# Shaping a Nanobody Interface Around a Charged and Greasy Patch

The target was the MIP18 family-like domain-containing protein from Parvarchaeum, possibly one domain of a longer chain. The binder was a nanobody, a single antibody domain that reaches its target mainly through three loops, CDR1, CDR2 and CDR3.

Target sequence: MEIKVKEEDVIKGLKQCYDPEIPANIYDLGLVYKIEINGTEVNIVMTLTSPFCPVTDYLVEDIRGKVMDFSGATKVNIDITFDPPWTKDNMTDEARAELGI

Starting nanobody sequence: QVQLQESGGGLVQAGGSLTLSCAVSGLTFGIHRVGWFRQAPGKEREFVAAIILAYDLPYYTDSVKGRFTISRDNAKNTVFLQMNSLKPEDTAVYYCAASVSRKSPFRHRGEGIDYWGQGTQVTVSS

Predicted complex (target, then binder):
């Protein structure tokens, strides 16, 4: 059976992952810069709210698991970058509503 | 050691406004969040609002969104809670709370809170 990974399902998985400091999901926080899909392999370029986050490995594993579960991807590669760095202006209206701002 | 001192509580009619203040003093290095919890008679203490100091980023519980605003005085260690459009259901003792944890958002009952104030009574009459 051929599995077709859809970006919308990758995004659903990303929306299940929460920032360790800010109580909003990482996709609506504006942390995800790029999603590339190659067959069943997903490549994600993203940032963190702080380069000094002590739980980066935990967050990366959570993202990998959720994206695989929701999209059917067999491999998820995550590239963390701080260029450009995140600011709170990156948040979507959905994240702002989640925070009540 | 950190001390939190609330002020600004009182009696107000429904639809009215109050501003609560929390003066934060002592060895405040490493405080990551400051916020407010409340406890109504016969109920468990619940989260109201917090500000993440590193990002100057507030967040609120659903029942107060659009009515309450948390802010801080940049020149002083004071956090404010502006409460507008008050309802009788907002009646509670309001507690200032502070945490040094970067990982843990404030929770319903205040798990992971490092410092608590003594509380200030807010009473909203109909």
């Amino acid at each position: 059976m051929e599995i077709k990974v859809k970006e919308e399902d990758v995004i659903k998985g990303l929306k299940q992952c929460y920032d360790p400091e800010i109580p909003a999901n990482i996709y609506d926080l504006g942390l995800v810069y790029k999603i590339e899909i190659n067959g069943t392999e997903v490549n994600i370029v993203m940032t963190l709210t702080s380069p000094f986050c002590p739980v980066t490995d935990y967050l990366v594993e959570d993202i990998r698991g959720k994206v695989m579960d929701f999209s059917g991807a067999t491999k998820v590669n995550i590239d963390i970058t701080f260029d450009p760095p995140w600011t709170k202006d990156n948040m979507t209206d959905e994240a702002r509503a989640e925070l009540g701002i | 050691q950190v001390q939190l001192q609330e002020s600004g509580g009182g009696l107000v009619q429904a639809g009215g406004s109050l501003t609560l203040s929390c003066a934060v003093s002592g060895l405040t290095f490493g405080i990551h969040r400051v916020g407010w919890f409340r406890q109504a008679p016969g109920k468990e203490r619940e989260f109201v609002a917090a500000i993440i100091l590193a990002y100057d980023l507030p967040y609120y519980t659903d029942s107060v969104k659009g009515r309450f605003t948390i802010s801080r005085d940049n020149a002083k260690n004071t956090v404010f809670l502006q409460m507008n459009s008050l309802k009788p259901e907002d009646t509670a003792v309001y507690y200032c709370a502070a945490s040094v944890s970067r990982k843990s958002p404030f929770r319903h009952r205040g798990e992971g809170i490092d410092y608590w104030g003594q509380g200030t009574q807010v009473t909203v009459s109909s």

Residues are numbered sequentially along each chain, not by an antibody scheme. Structures and outcomes alike were computed, not measured: the effects come from a structure prediction model and may not hold for real binding.

The site on the target combined two characters. Ile22, Pro23, Met91, Leu99 and Ile101 offered greasy surface, with Trp86 adding an aromatic ring, while Glu21 and Lys88 supplied opposite charges. In the starting model, CDR2 of the nanobody covered most of the greasy surface, and Arg33 and Arg102 lay near Glu21. Each mutant below was compared with the parent, meaning the best design up to that point.

## 1. Ile52His

If the parent was mutated by Ile52His, it was predicted to bind the target much less strongly. Ile52, in CDR2, had packed on the target's Ile22. The model could not place His52 with confidence, so no replacement contact can be described. A likely reason is polarity: histidine is a poorer partner than isoleucine for a greasy side chain. The starting design remained the parent.

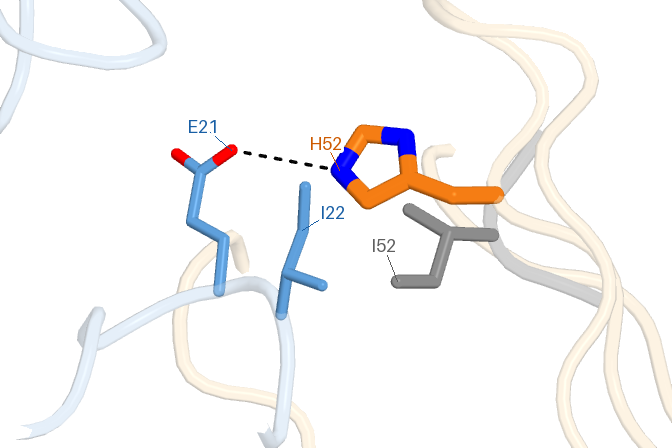
Ile52His beside target residues Glu21 and Ile22, with the old side chain in gray, the new one in orange and the target in blue. These views use one predicted model apiece and draw its polar contacts as dashes; some don't hold up in repeat predictions, and the text doesn't count them.

## 2. Tyr59Trp

For binding to the target, Tyr59Trp was predicted to be very harmful. Tyr59, in CDR2, had packed on the target's Pro23 and Leu99. Tryptophan is also aromatic but larger, and its position was uncertain in the model. The extra bulk may have been hard to fit where tyrosine had sat. The parent was unchanged.

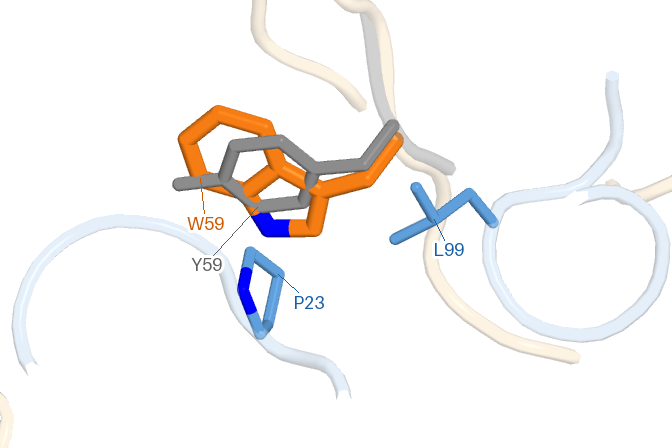
Tyr59Trp beside target residues Pro23 and Leu99.

## 3. Arg33Ile/Pro58Ser

The interface with the target after Arg33Ile/Pro58Ser was predicted to be less stable. In the parent, the side chain of Arg33 in CDR1 hydrogen-bonded to the backbone of the target's Glu21, and Pro58 in CDR2 packed on Ile101. Neither new residue was placed reliably. Isoleucine cannot hydrogen-bond through its side chain, and serine offers less greasy surface, so both changes may have contributed; the pair cannot be separated. The parent stayed in place.

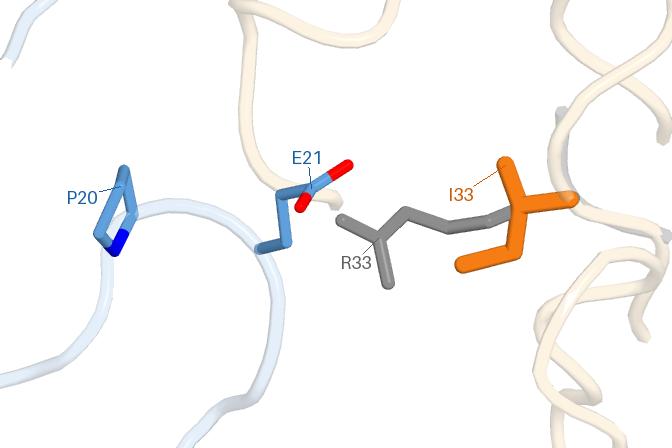
Arg33Ile laid onto the parent's pose, beside target residues Pro20 and Glu21.

## 4. Asp56Leu/Arg102Ser

The model suggested that Asp56Leu/Arg102Ser left affinity for the target lower than before. Asp56, in CDR2, had hydrogen-bonded to Lys88 through its own backbone, while Arg102, in CDR3, had packed on Glu21 and formed a salt bridge with it. The model gave no dependable position for either replacement. Losing arginine's positive charge opposite Glu21 is a plausible cost, though the share owed to each mutation is unknown. The parent was retained.

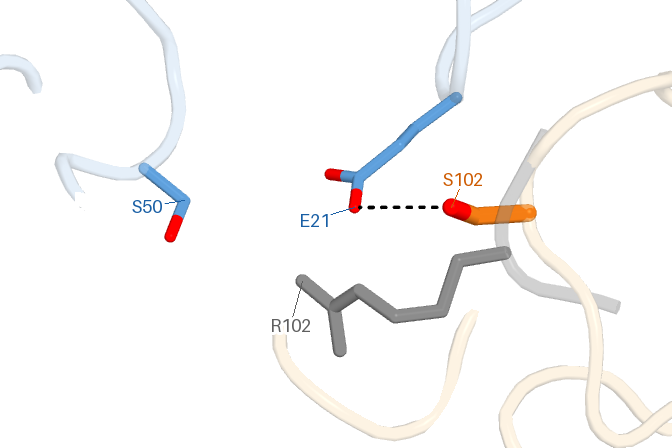
Arg102Ser beside target residues Glu21 and Ser50.

## 5. Arg33Tyr/Pro58Ile

Against the parent, the Arg33Tyr/Pro58Ile mutant was predicted to lose on affinity by a wide margin. The same two positions were involved as in the third mutant: Arg33 had bonded to the backbone of Glu21, and Pro58 had packed on Ile101. The new contacts could not be resolved. Tyrosine can hydrogen-bond but lacks arginine's positive charge, which may matter beside acidic Glu21. The loss still belongs to the pair, and the parent did not change.

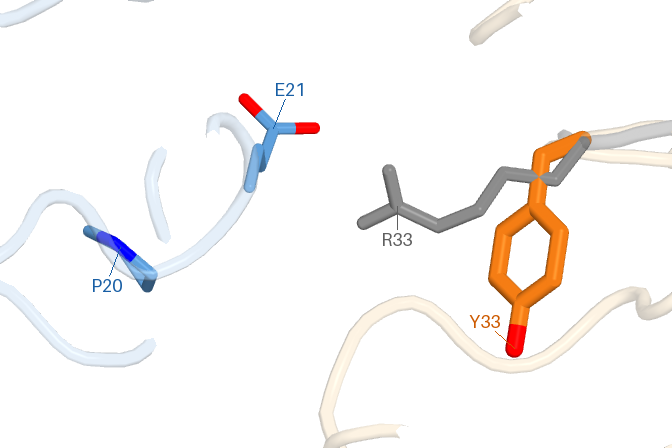
Arg33Tyr laid onto the parent's pose, beside target residues Pro20 and Glu21.

## 6. Ile52Met/Arg102Asn

The Ile52Met/Arg102Asn mutant was predicted to lose much of its affinity for the target. Ile52 had packed on Ile22, and Arg102 had paired with Glu21. Both replacements were left without a trustworthy placement. Asparagine is neutral and cannot form arginine's salt bridge, whereas methionine keeps the greasy character at position 52 but is more flexible. Either change could have done the damage. The starting design was still the parent.

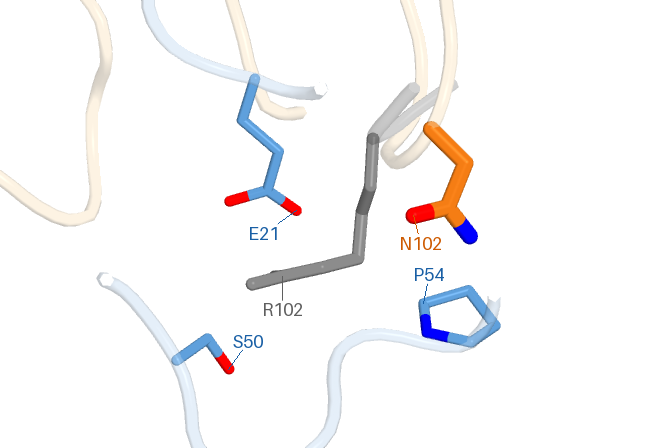
Arg102Asn beside target residues Glu21, Ser50 and Pro54.

## 7. Pro58Leu

If the parent was mutated by Pro58Leu, it was predicted to bind the target much less strongly. Here position 58 was tested alone. Pro58 had packed on Ile101, and leucine, though equally greasy in character, found no clear pose. Greasiness alone therefore seems insufficient; proline's rigidity may help this part of CDR2 hold its shape. The parent carried on unchanged.

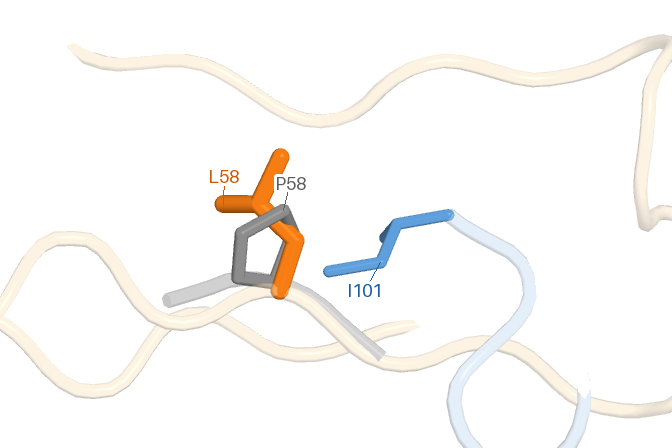
Pro58Leu laid onto the parent's pose, beside target residue Ile101.

## 8. Leu57Trp

For binding to the target, Leu57Trp was predicted to be very harmful. Leu57, in CDR2, had packed on the target's Ile22 and Leu99. Tryptophan could add greasy surface, but the model did not settle on how it would sit. Its much larger size is the likeliest problem. The parent was kept.

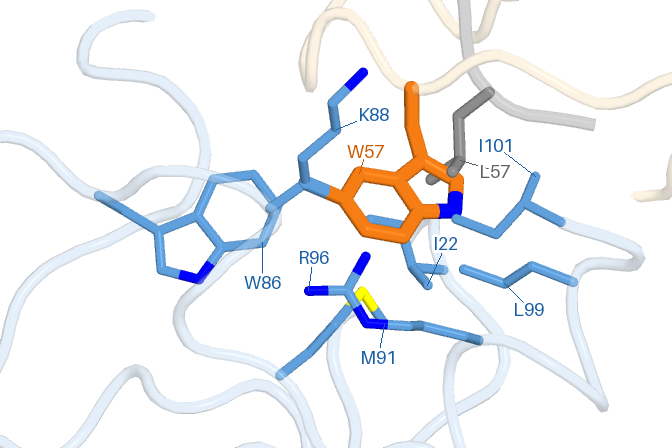
Leu57Trp beside target residues Ile22, Trp86, Lys88, Met91, Arg96, Leu99 and Ile101.

## 9. Ser104Gly/Ile113Val

The interface with the target after Ser104Gly/Ile113Val was predicted to be more stable. Both positions are in CDR3. Ser104 had made only marginal contact with Pro20, whereas Gly104 hydrogen-bonded to Glu21 through its backbone. Position 113 had no steady contact before or after.

Elsewhere, Arg33 gained a salt bridge with Glu21, Asp56 gained one with Lys88, and Leu57 reached Met91. In exchange, Tyr55 lost its contacts with Glu21, and Lys65 lost a bond to the backbone of Ala97. Glycine's small size may have let the loop come closer, but the mutations were not tested separately. This mutant became the new parent.

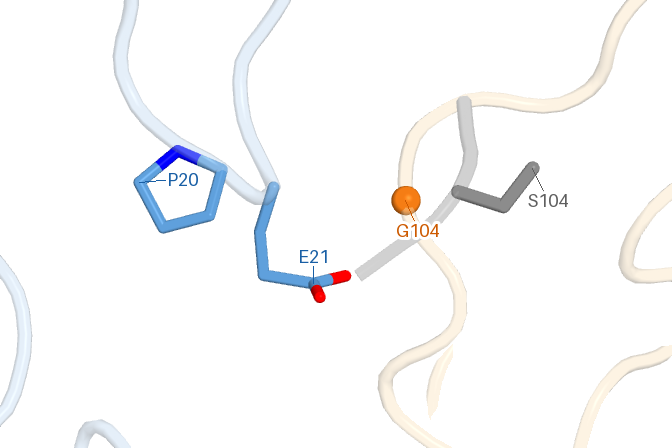
Ser104Gly beside target residues Pro20 and Glu21.

## 10. Tyr59Phe

The model suggested that Tyr59Phe left affinity for the target much lower than before. Phenylalanine keeps tyrosine's ring and lacks only its hydroxyl group, yet it had no confident position against Pro23 and Leu99. The hydroxyl may therefore matter, but the parent's listed contacts showed only packing at this residue and do not explain so large a loss. The Gly104/Val113 design remained the parent.

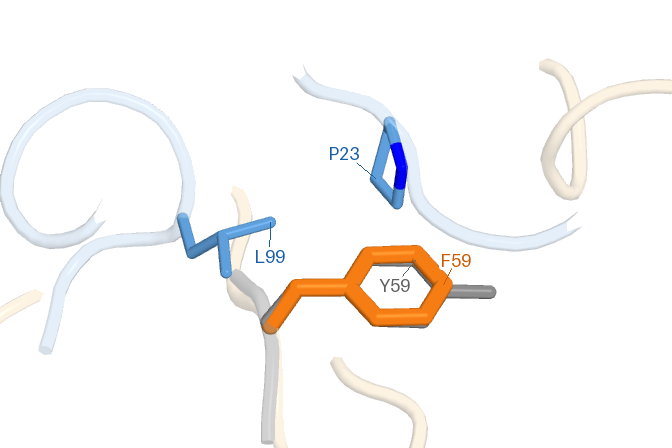
Tyr59Phe beside target residues Pro23 and Leu99.

## 11. Pro105Asn

Against the parent, the Pro105Asn mutant was predicted to lose on affinity. Pro105, in CDR3, had packed on Glu21 and Pro23; Asn105 kept only a slight touch on Pro23. Tyr55 gained hydrogen bonds to Glu21 and Thr49, and Arg102 regained a salt bridge with Glu21. Against that, the salt bridges of Arg33 and Asp56 disappeared, as did Pro58's packing on Ile101. Polar asparagine probably suited the contact with Pro23 less well than proline. The parent was not replaced.

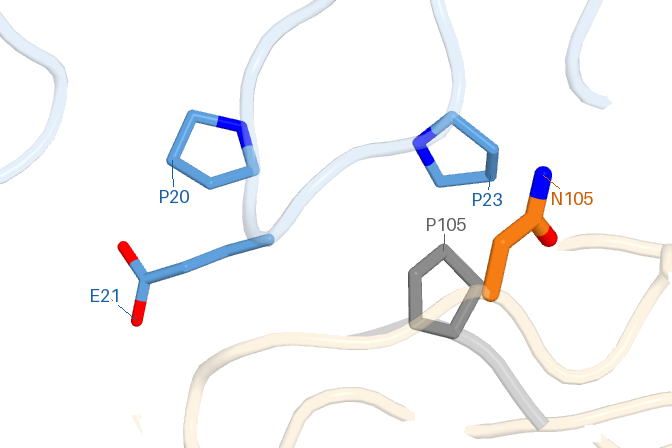
Pro105Asn beside target residues Pro20, Glu21 and Pro23.

## 12. Arg33Lys

The Arg33Lys mutant was predicted to gain affinity for the target. Lys33 kept the salt bridge with Glu21 but gave up arginine's hydrogen bond to that residue's backbone. His32 also lost a hydrogen bond to Glu21, and Asp56 lost its salt bridge with Lys88. Retaining the positive charge fits the result, but with fewer contacts overall, the contacts do not explain why lysine should surpass arginine. Lys33 was carried forward in the new parent.

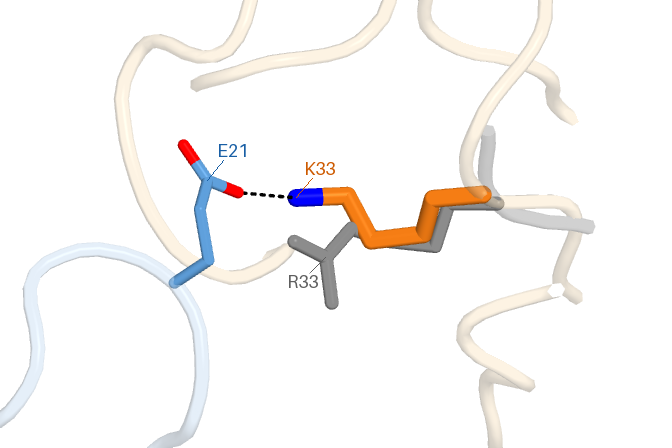
Arg33Lys beside target residue Glu21.

## 13. Ala54Glu

If the parent was mutated by Ala54Glu, it was predicted to bind the target about as strongly as before. Position 54, in CDR2, had no steady contact with the target as alanine and gained none as glutamate. A side chain without a firm partner would be expected to have little effect. The parent was left as it was, with Ala54.

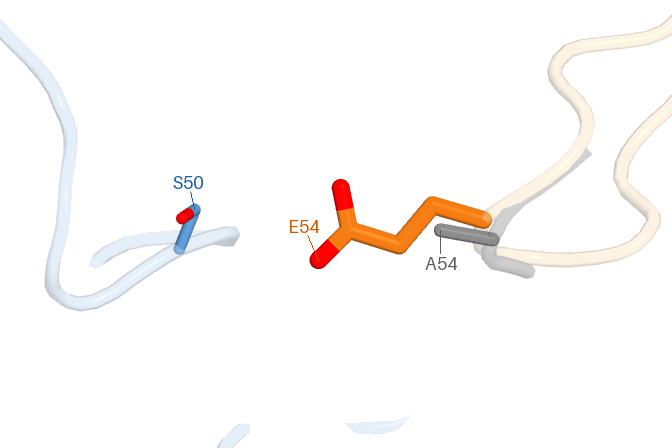
Ala54Glu beside target residue Ser50.

## 14. Tyr55Asp/Lys103Leu

For binding to the target, Tyr55Asp/Lys103Leu was predicted to be very harmful. Tyr55, in CDR2, had packed on Ile22, Thr49 and Trp86, with its side chain bonded to the backbone of Thr49 and its own backbone bonded to Lys88. Lys103, in CDR3, had hydrogen-bonded to Glu21 through its backbone. Neither substitute had a dependable pose. Aspartate lacks an aromatic ring to set against Trp86, a plausible part of the loss, but the two effects remain entangled. The parent held.

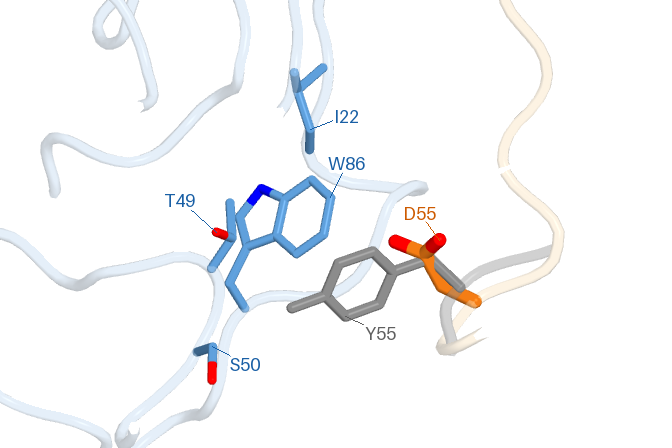
Tyr55Asp laid onto the parent's pose, beside target residues Ile22, Thr49, Ser50 and Trp86.

## 15. Leu57Trp/Gly104Phe

The interface with the target after Leu57Trp/Gly104Phe was predicted to be much less stable. Leu57 now packed on Ile22, Lys88, Met91 and Leu99, and Gly104 supplied a backbone hydrogen bond to Glu21. The model was unsure where either large aromatic residue would go. Excess bulk is again a reasonable suspect, and Leu57Trp alone had been costly in the starting design. How much Phe104 added is unknown. The parent was unaltered.

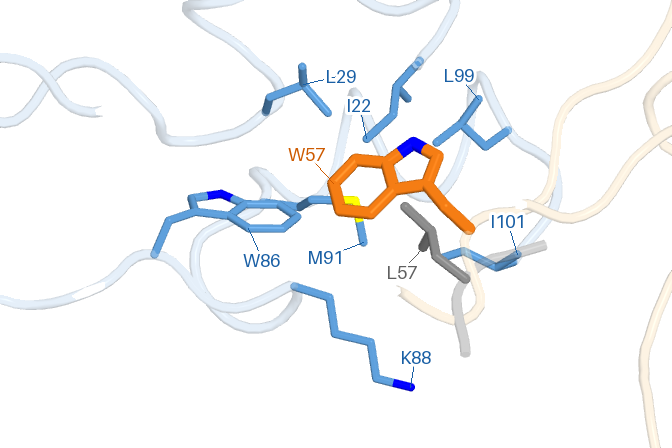
Leu57Trp beside target residues Ile22, Leu29, Trp86, Lys88, Met91, Leu99 and Ile101.

## 16. Ala54Glu/Tyr55His

The model suggested that Ala54Glu/Tyr55His left affinity for the target higher than before. His55 kept the side-chain hydrogen bond to the backbone of Thr49 and the packing on Trp86. It gave up tyrosine's packing on Ile22 and Thr49 and the backbone bond to Lys88. Glu54 only brushed Thr49 and Ser50.

Because Ala54Glu alone had changed little in this same parent, the gain points to His55 or to the two acting together. Histidine is aromatic, which suits Trp86, but the smaller set of contacts does not explain the improvement. Both mutations entered the new parent.

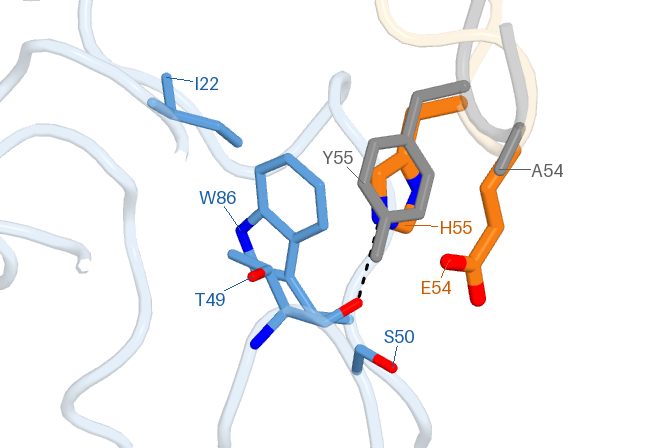
Tyr55His and Ala54Glu beside target residues Ile22, Thr49, Ser50 and Trp86.

## 17. Asp56Gln/Tyr59Leu

Against the parent, the Asp56Gln/Tyr59Leu mutant was predicted to lose on affinity by a wide margin. Gln56 kept the backbone hydrogen bond to Lys88 but not Asp56's salt bridge, as expected for a neutral side chain. Leu59 still packed on Pro23 and Leu99. Nearby, Leu57 lost its packing on Met91 and Leu99, and Tyr60 lost a backbone-to-backbone bond with Leu99. The damage cannot be divided between the two mutations. The parent persisted.

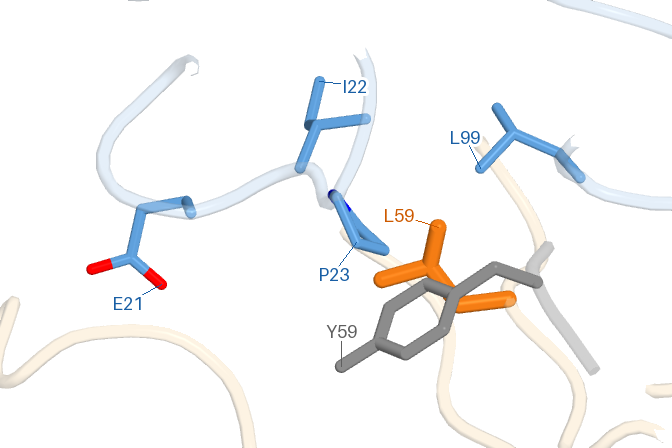
Tyr59Leu beside target residues Glu21, Ile22, Pro23 and Leu99.

## 18. Leu57Glu/Tyr59Lys

The Leu57Glu/Tyr59Lys mutant was predicted to lose much of its affinity for the target. Leu57 had packed on Ile22, Lys88, Met91 and Leu99, and Tyr59 on Pro23 and Leu99. Neither charged replacement was positioned with confidence. Putting charges against a largely greasy surface is the probable fault, though the pair was tested only together. The parent again stayed.

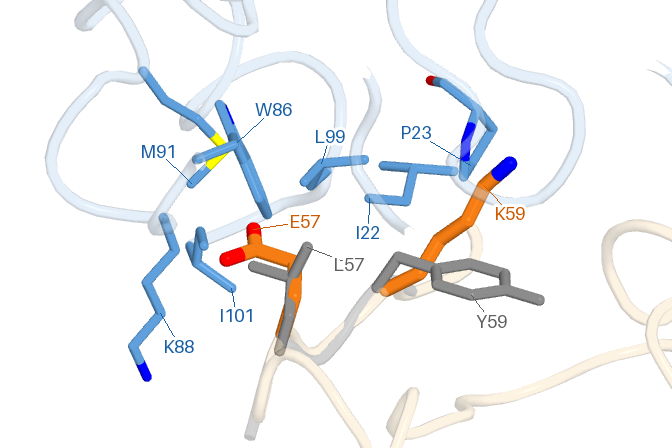
Leu57Glu and Tyr59Lys laid onto the parent's pose, beside target residues Ile22, Pro23, Trp86, Lys88, Met91, Leu99 and Ile101.

## The best design

The best design overall was the sixteenth mutant, carrying Arg33Lys, Ala54Glu, Tyr55His, Ser104Gly and Ile113Val. It was predicted to bind far better than the starting nanobody, with a confidently modelled interface.

Final nanobody sequence: QVQLQESGGGLVQAGGSLTLSCAVSGLTFGIHKVGWFRQAPGKEREFVAAIILEHDLPYYTDSVKGRFTISRDNAKNTVFLQMNSLKPEDTAVYYCAASVSRKGPFRHRGEGVDYWGQGTQVTVSS

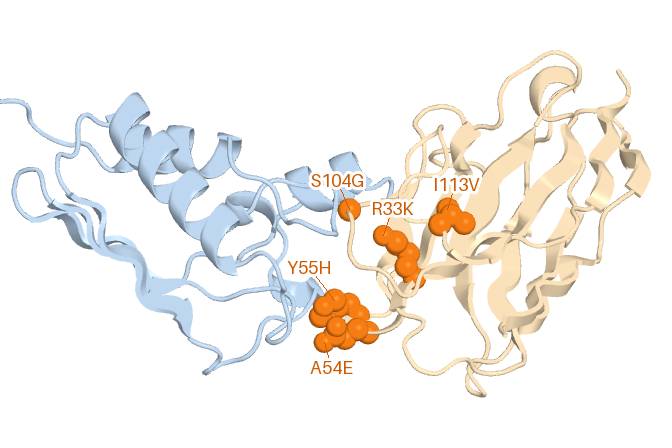
The whole final complex, with the target in pale blue, the binder in pale orange and the side chains that differ from the start as orange spheres.

## What this target wants from a binder

The predictions favor a greasy CDR2 core. Ile52 against Ile22, Leu57 against Ile22, Met91 and Leu99, and Pro58 against Ile101 were best left alone. Tryptophan at 57 and leucine at 58 were each costly by themselves, so more bulk or simple greasiness is no substitute for fit. Tyr59 was the least forgiving position: tryptophan and phenylalanine failed alone, and leucine and lysine failed in pairs.

Around Glu21, the predictions favor a positive charge at position 33, with lysine ahead of arginine; the neutral replacements fared worse, though always alongside changes at 58. Arg102 may also be worth keeping, but it was only tested in pairs. Near Lys88, acidic Asp56 looks suitable, with the same reservation.

At position 55, an aromatic side chain that can also hydrogen-bond seems to suit Trp86 and Thr49, and histidine was favored when Glu54 accompanied it. In CDR3, Gly104 and Pro105 appear to help the loop meet Glu21 and Pro23, although glycine's benefit was never separated from Val113. The changes to avoid are oversized residues at 57 and 59, a polar one at 105, and charges set against the greasy patch.